Q: What are the two sequences?

A: The target is an archaeal thioredoxin-dependent peroxiredoxin: MLKEGDNVSFIDEIFPNLKGKWIILYFYPKDFTSGCTREAISFRDKYEKFKEMGVEIIGVSVDDAETHKKFKEKLNLPFNLYSDKSRTLVKKFGVENMGKARRSTFLINPERNIVSVWGRVNIDIHADEIIEKLKEVKKWE

The starting binder is a nanobody: EVQLVESGGGVVQPGGSLRLSCVASRIGYSIPVAAWYRQTPGNQRDWLATITEAGTTFYADSVKGRFTVSRDNAKNTVYLQMNSLRPEDTALYYCRDVFNGYWGQGTLVTVSS

Predicted starting complex, target first:
């Protein structure tokens, strides 16, 4: 698993429209499951706060693009989902588990250094704990 | 060992079109995330377009609306369709495998009357 301080500048070639922004890159096992649905909804409900803080959200799973489109539409998600069907991104971040993405989150700054890693996610508090981490780290920049 | 091979470059008049192709040397290799760059002498390589494995595309403002990146997974080929070409589009065009860091040798595009 990648760790705090690791540089992931290669993601600017994958998400070039997000260059210069903070990124929440969160991995989850599978669309339409109850845990993954709750997690996506919690990020949706806080999305305007993240946007105010200069932060964009990308969700990553191994589901195909058509499944992601349906999941995004059903939940009215304001952020994009990346289809990692080849598991290339999942492997690069070291979060592959039994052919799927393990639930984890990476907070990445504009210089593409990983600022924080959640290798185990408590869905109920996760969006809020990221907001608190952002308040802490952006005050010191 | 994987090498990327670009093709389809050539000489075209302003307003013309060209279609570039990129394949890997390894049979059956599919480029997970592909990008197109171009370079003029004395300058750094400029990013033009990216296509993800799922077919999501991104474009630099300088080429949006004129260039289209696409892929044919059955042929393991990535394309760059270039329309409404201008003399300033004259450059060496490179295909890049973003995850593995591979570059092709480039294909030359010349736009002149």
């Amino acid at each position: 698993m990648l760790k705090e301080g690791d540089n992931v500048s290669f993601i600017d070639e994958i998400f070039p429209n997000l260059k210069g922004k903070w990124i929440i890159l969160y991995f989850y096992p599978k669309d339409f499951t109850s845990g993954c649905t709750r997690e996506a909804i919690s990020f949706r409900d806080k999305y305007e706060k993240f946007k105010e803080m200069g932060v964009e959200i990308i969700g990553v799973s191994v589901d195909d693009a058509e499944t992601h489109k349906k999941f995004k539409e059903k939940l009215n998600l304001p952020f994009n989902l990346y289809s990692d069907k080849s598991r290339t991104l999942v492997k690069k971040f070291g979060v592959e588990n039994m052919g799927k993405a393990r639930r984890s989150t990476f907070l990445i700054n504009p210089e593409r250094n990983i600022v924080s890693v959640w290798g185990r996610v408590n869905i109920d508090i996760h969006a809020d704990e990221i907001i608190e981490k952002l308040k802490e780290v952006k005050k010191w920049e | 060992e994987v090498q990327l091979v670009e093709s389809g470059g050539g000489v075209v008049q302003p307003g013309g079109s060209l279609r570039l192709s990129c394949v890997a040397s390894r049979i059956g290799y599919s480029i997970p995330v592909a990008a197109w760059y171009r370079q003029t002498p004395g300058n750094q390589r400029d990013w033009l377009a990216t296509i993800t494995e799922a077919g999501t595309t991104f474009y630099a403002d300088s080429v949006k609306g004129r260039f289209t990146v696409s892929r044919d997974n059955a042929k393991n080929t990535v394309y760059l369709q270039m329309n409404s070409l201008r003399p300033e589009d004259t450059a060496l065009y490179y295909c890049r495998d973003v995850f593995n860091g591979y570059w092709g040798q480039g294909t030359l595009v010349t736009v002149s009357s």

Q: Where do they meet?

A: The site includes the target's helical residues F10, E13, I14, P16, N17, T88, L89 and K92, strand residue Y82, and the loop from D84 to S86. Numbering runs sequentially along each chain, not by an antibody scheme. All structures and effects on binding described here are computed, not measured.

Q: What does F58Q do to the starting design?

A: The binder's F58, in CDR2, rests against the target's P16 and N17. Predicted affinity is essentially unchanged, so the starting design stays. Glutamine still lies against P16 and forms hydrogen bonds to N17, including its backbone. These polar contacts may make up for the lost ring.

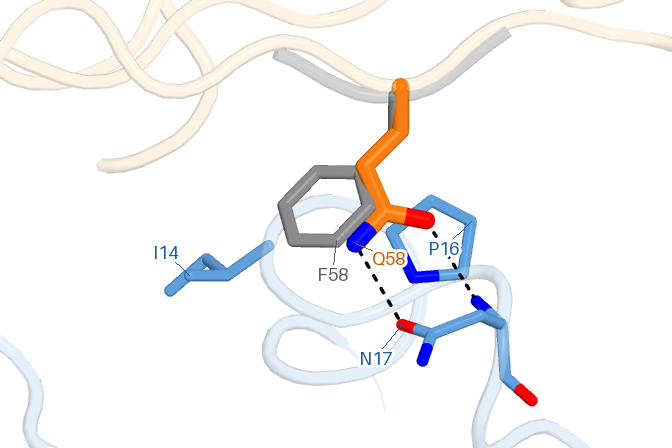
F58Q near the target's I14, P16 and N17, with the old side chain gray, the new one orange and target residues blue. Throughout, dashed lines are the polar contacts of just the one model drawn; the description keeps to bonds found in a majority of the models.

Q: What about T52L?

A: T52, also in CDR2, sits against the target's Y82. Predicted affinity falls, and the variant has no reliable pose. Leucine may be too long for the space beside the tyrosine.

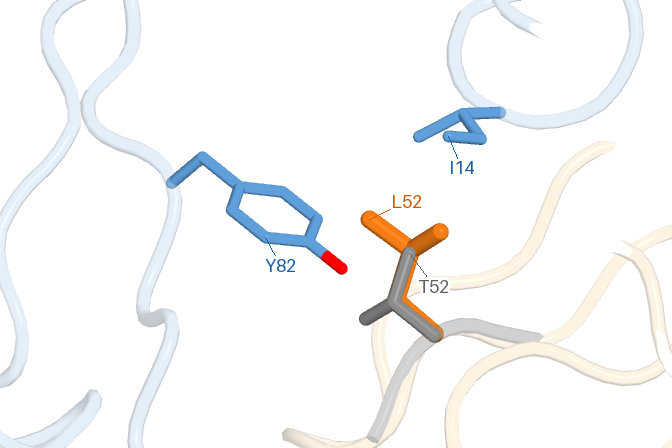
T52L with the target's I14 and Y82.

Q: And F58L?

A: This again replaces the ring touching the target's P16 and N17. The variant comes out behind in the prediction, with its placement uncertain. Leucine offers neither phenylalanine's flat face nor glutamine's hydrogen bonds, which suggests that hydrophobicity alone is not enough here.

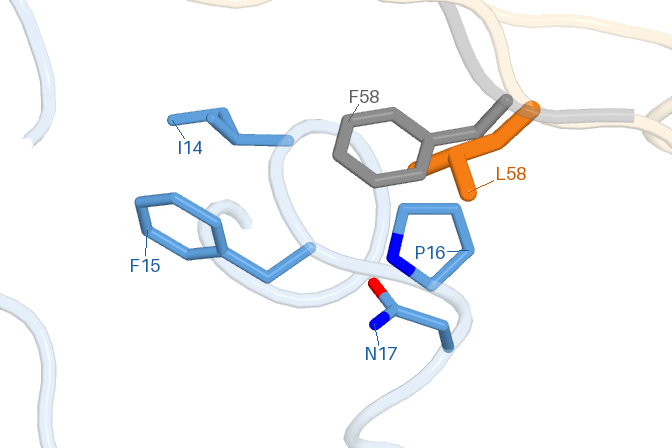
F58L beside target residues I14, F15, P16 and N17.

Q: What happens with F58H+F99I?

A: Along with F58, this replaces F99 in CDR3, which contacts the target's F10, I14, T88 and L89 and hydrogen-bonds to K92 through the backbone. Predicted affinity rises sharply, making this the best design so far, and both changes carry forward.

H58 keeps the P16 contact and hydrogen-bonds to the backbone of the target's I14. I99 retains only the F10 contact and the bond to K92, while the binder's E53 loses a bond to the target's K85 backbone. Histidine's combination of ring and polar group may help, but neither change appears alone, so the credit belongs to the pair.

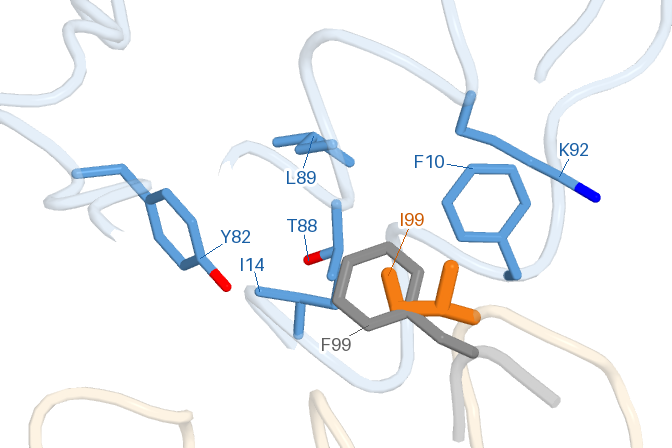
F99I among the target's F10, I14, Y82, T88, L89 and K92.

Q: How does E53S+V98F compare with that design?

A: E53 in CDR2 hydrogen-bonds to the target's S86, including its backbone, despite lying near the like-charged D84. V98 in CDR3 nestles against the target's F10, E13 and I14. The predicted effect is strongly negative, and no dependable pose emerges. Serine may be too short to keep the bonds, or phenylalanine too bulky for valine's place.

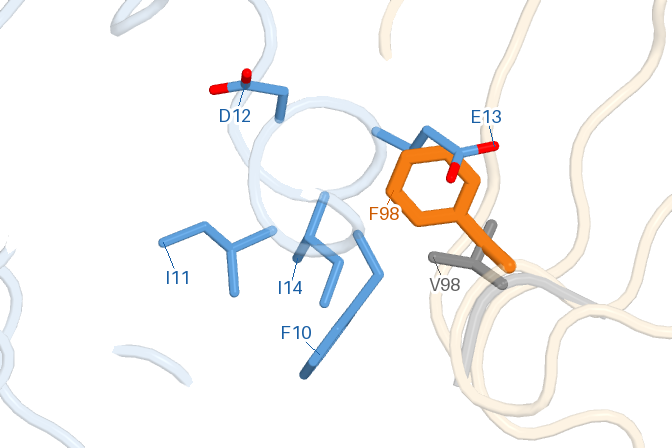
V98F, overlaid on the earlier design's pose, with target residues F10 to I14.

Q: And E53Y by itself?

A: It replaces the glutamate bonded to the target's S86. Predicted affinity decreases steeply. Tyrosine touches S86 but makes none of the hydrogen bonds. Those bonds seem to be worth more than relief from the repulsion with the target's D84.

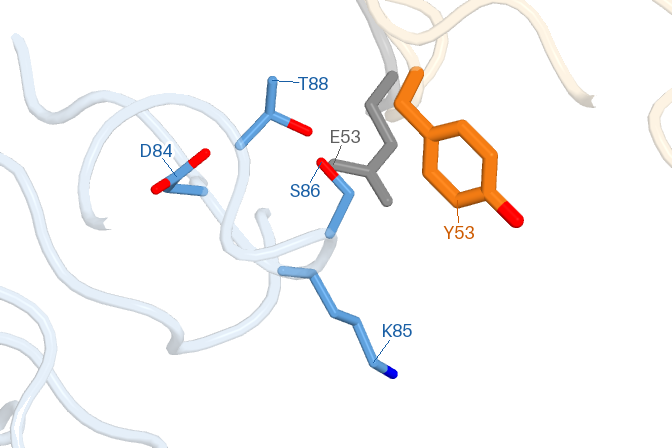
E53Y next to the target's D84, K85, S86 and T88.

Q: What does A35N do?

A: A35 in CDR1 only grazes the target's E13. The variant comes out far behind in the prediction and cannot be placed with confidence. So light a contact does not explain this, though a larger polar side chain could crowd E13 or disturb the nanobody's own packing.

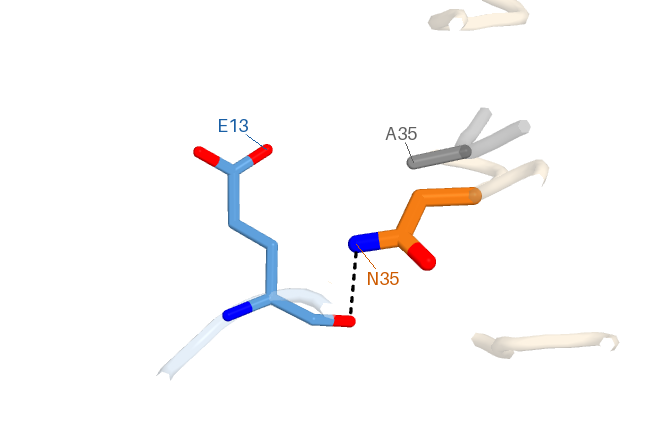
A35N and the target's E13.

Q: How about R96H?

A: R96 in CDR3 lies against the target's E13 and forms a salt bridge with it. Predicted affinity decreases. Histidine hydrogen-bonds to E13, and the binder's framework residue Y37 now presses against that glutamate too, but the salt bridge is gone. A shorter, mostly neutral side chain is probably a weaker partner for the carboxylate.

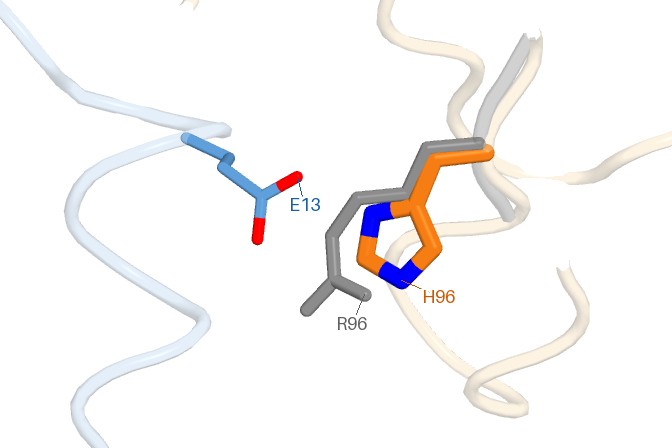
R96H facing the target's E13.

Q: What comes of T52I+E53S?

A: These CDR2 neighbours touch the target's Y82 and bond to its S86, respectively. Predicted affinity falls a long way, with no trustworthy pose. Extra bulk at 52 and lost reach at 53 are both plausible causes, but the variant cannot separate them.

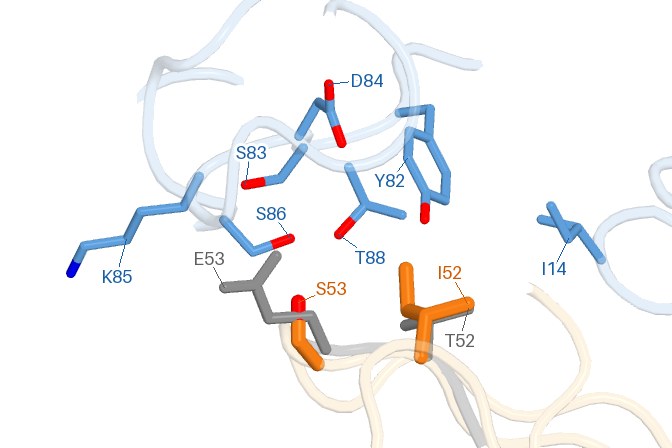
T52I+E53S with the target's I14, Y82 to S86, and T88.

Q: And E53D+V98I?

A: This shortens the acid bonded to the target's S86 and enlarges the valine against its F10, E13 and I14. The predicted effect is heavily negative. D53 hydrogen-bonds to S86 and T88 but misses the S86 backbone and remains close to D84. I98 keeps E13 and I14 but loses F10. The binder's W47 now touches E13, while its R96 loses both contact and salt bridge with that residue, which may be the main cost.

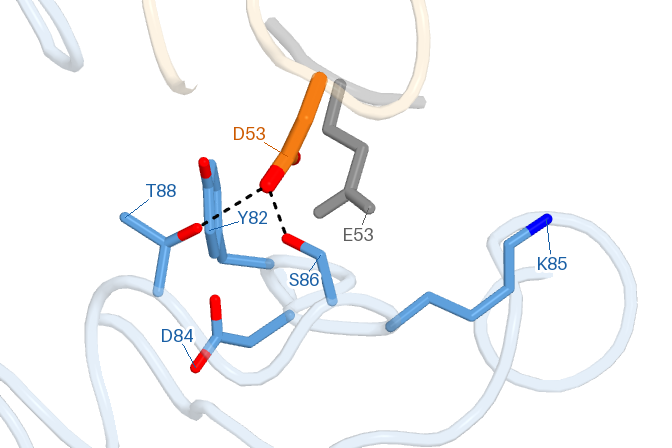
E53D near the target's Y82, D84, K85, S86 and T88.

Q: What is the effect of P32L?

A: P32 in CDR1 leans on the target's T88. This variant comes out behind in the prediction. Leucine merely brushes S86 and T88. The binder's E53 moves away from the target's D84, and its H58 loses the bond to the I14 backbone, so the larger side chain may be shifting the whole nanobody.

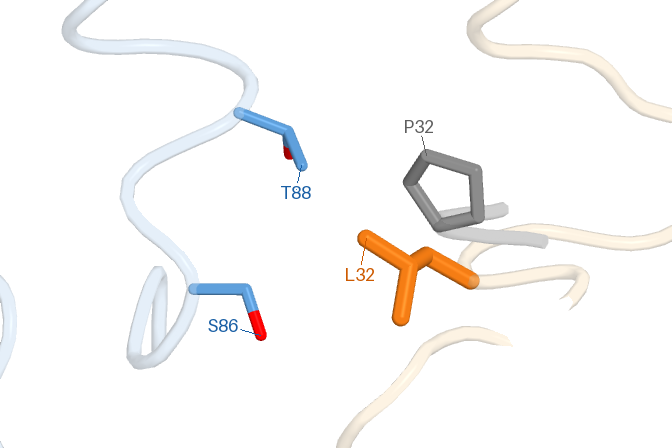
P32L beside the target's S86 and T88.

Q: What about V98I alone?

A: The valine sits against the target's F10, E13 and I14. Predicted affinity falls sharply. Isoleucine touches the same residues, yet once more the binder's W47 meets E13 while its R96 loses the contact and salt bridge. One added methylene apparently rearranges the surroundings of E13. This change could account for the loss with E53D+V98I, leaving aspartate's own effect unresolved.

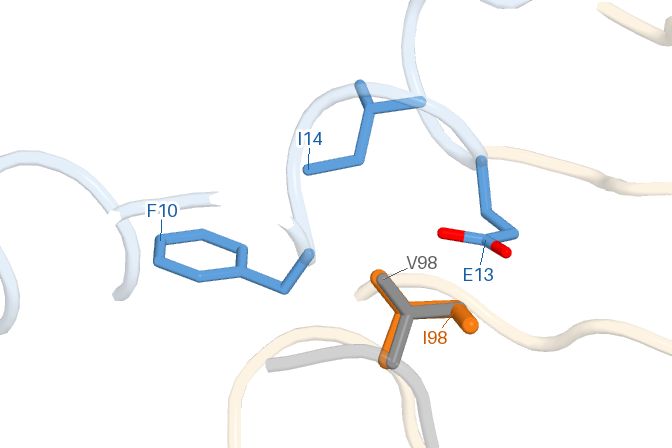
V98I with the target's F10, E13 and I14.

Q: How does H58K+R96Y fare?

A: H58 touches the target's P16 and bonds to its I14 backbone, and R96 supplies the salt bridge to E13. Predicted affinity decreases greatly, and the pose is uncertain. Tyrosine cannot form that salt bridge and lysine has no ring to lay against P16, so either could contribute.

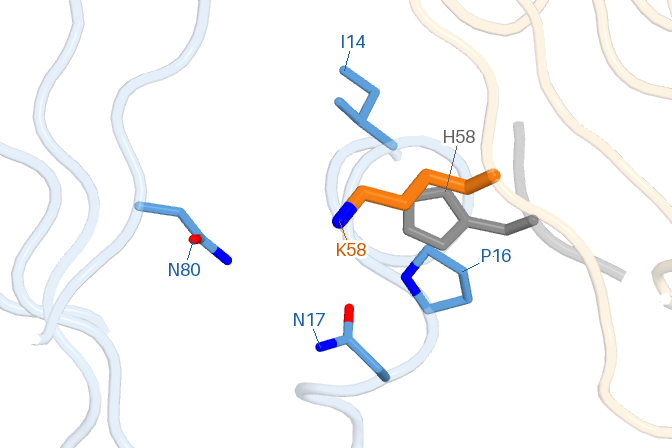
H58K near target residues I14, P16, N17 and N80.

Q: And P32A?

A: This replaces the proline resting on the target's T88. Predicted affinity increases, so the variant becomes the best design so far and A32 carries forward. Alanine keeps the T88 contact. The binder's E53 regains its bond to the target's K85 backbone, and its I99 now reaches I14 and L89. A smaller, less rigid residue may let the neighbouring loops settle closer, consistent with the opposite result for leucine.

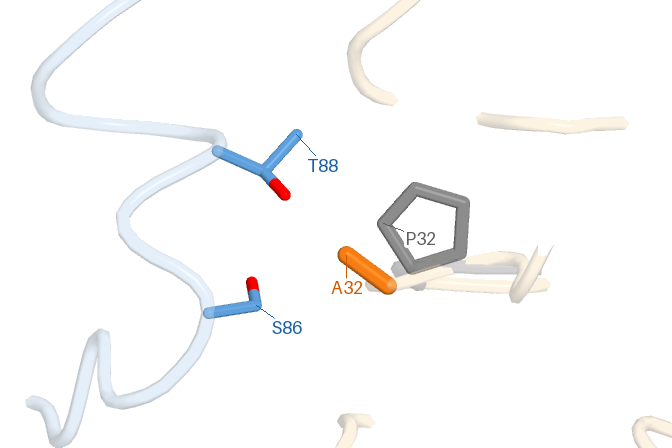
P32A beside the target's S86 and T88.

Q: What does V33D+T50R do to that design?

A: V33 in CDR1 contacts the target's I14, and T50 in CDR2 hydrogen-bonds to the backbone of its E13. The variant comes out far behind in the prediction, without a convincing pose. Aspartate would put a charge against a hydrophobic residue, and arginine may not fit where threonine does; their separate effects are unknown.

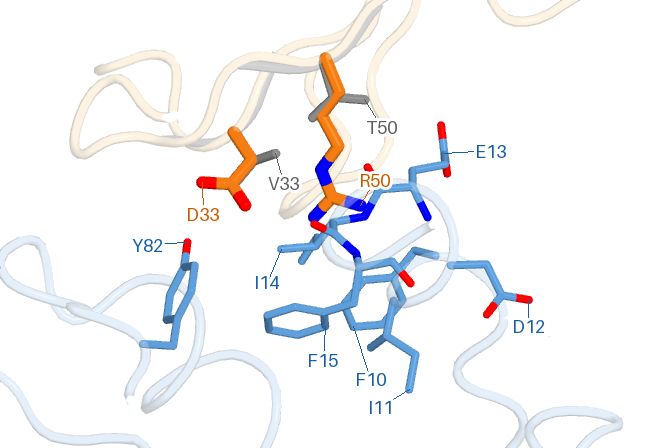
V33D+T50R, overlaid on the earlier design's pose, with the target's F10 to F15 and Y82.

Q: What about T50G+I99E?

A: T50 bonds to the target's E13 backbone, while I99 lies among its F10, I14, T88, L89 and K92. Predicted affinity falls steeply, and no placement is reliable. Glycine has no hydroxyl to offer, and glutamate would bring a charge into a largely hydrophobic patch. Either might be responsible.

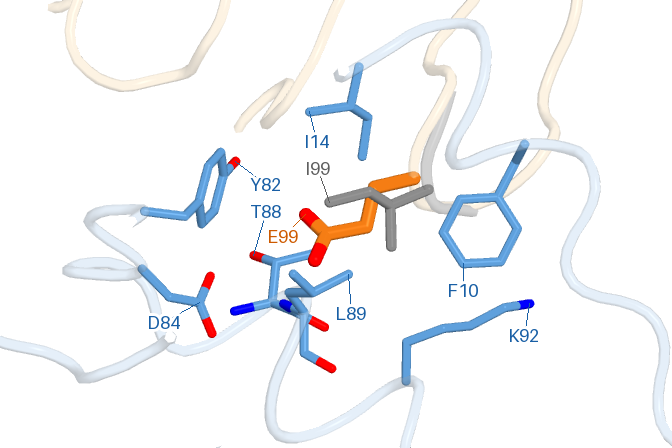
I99E, overlaid on the earlier design's pose, with the target's F10, I14, Y82, D84, T88, L89 and K92.

Q: And A35Y+R96T?

A: Both residues face the target's E13, with A35 just skimming it and R96 forming the salt bridge. The predicted effect is strongly negative, again with the pose in doubt. Threonine removes the positive charge and tyrosine adds considerable bulk. That fits the earlier losses at each position, without showing which matters more.

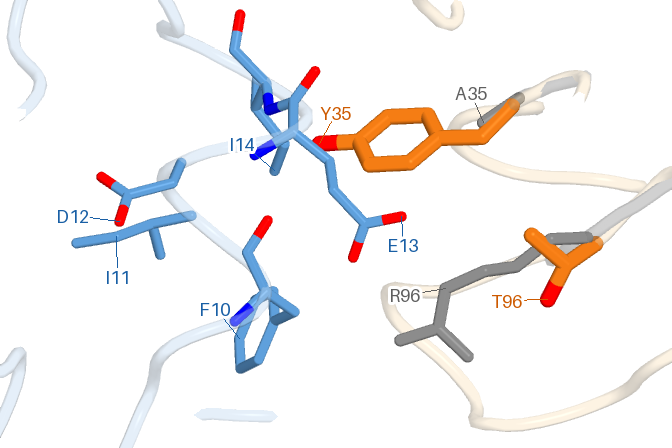
A35Y+R96T, overlaid on the earlier design's pose, with target residues F10 to I14.

Q: Which design is best overall?

A: It is P32A+F58H+F99I, which has a confidently modelled interface and far higher predicted affinity than the start.

Its sequence is: EVQLVESGGGVVQPGGSLRLSCVASRIGYSIAVAAWYRQTPGNQRDWLATITEAGTTHYADSVKGRFTVSRDNAKNTVYLQMNSLRPEDTALYYCRDVINGYWGQGTLVTVSS

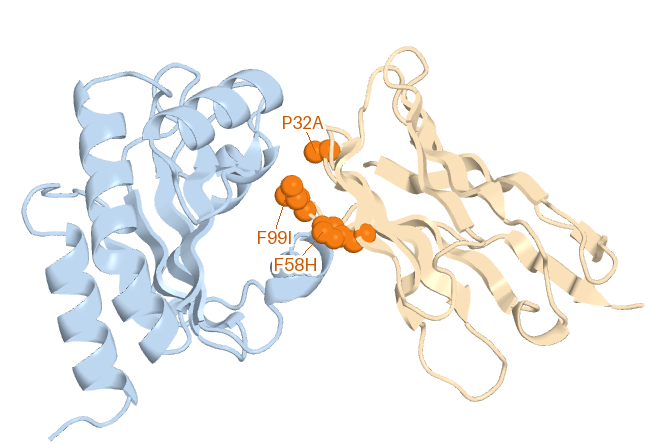
The whole final complex, with the target pale blue, the binder pale orange and side chains that differ from the start as orange spheres.

Q: What does this target want from a binder?

A: The predictions favor a positive partner for the target's E13, supplied by the binder's R96 and supported by hydrogen bonds from its Y37 and T50. Nearby, they favor keeping alanine at binder position 35 and valine at 98, where even isoleucine costs the salt bridge.

The target's hydrophobic patch of F10, I14 and L89 is covered by the binder's V33, V98 and I99, and its P16 by the binder's W47 and H58. At 58, a ring or a hydrogen-bonding group does better than leucine, though the evidence for histidine comes only together with I99.

On the other side of the site, the predictions favor a small residue at binder position 32 against the target's T88, threonine at 52 against its Y82, and glutamate at 53 bonding to its K85 and S86 despite the nearby D84. They argue against extra bulk at 32, 35, 52 and 98, and against giving up the salt bridge or the loop hydrogen bonds. Charges facing the hydrophobic patch also look unfavorable, although that rests only on paired changes.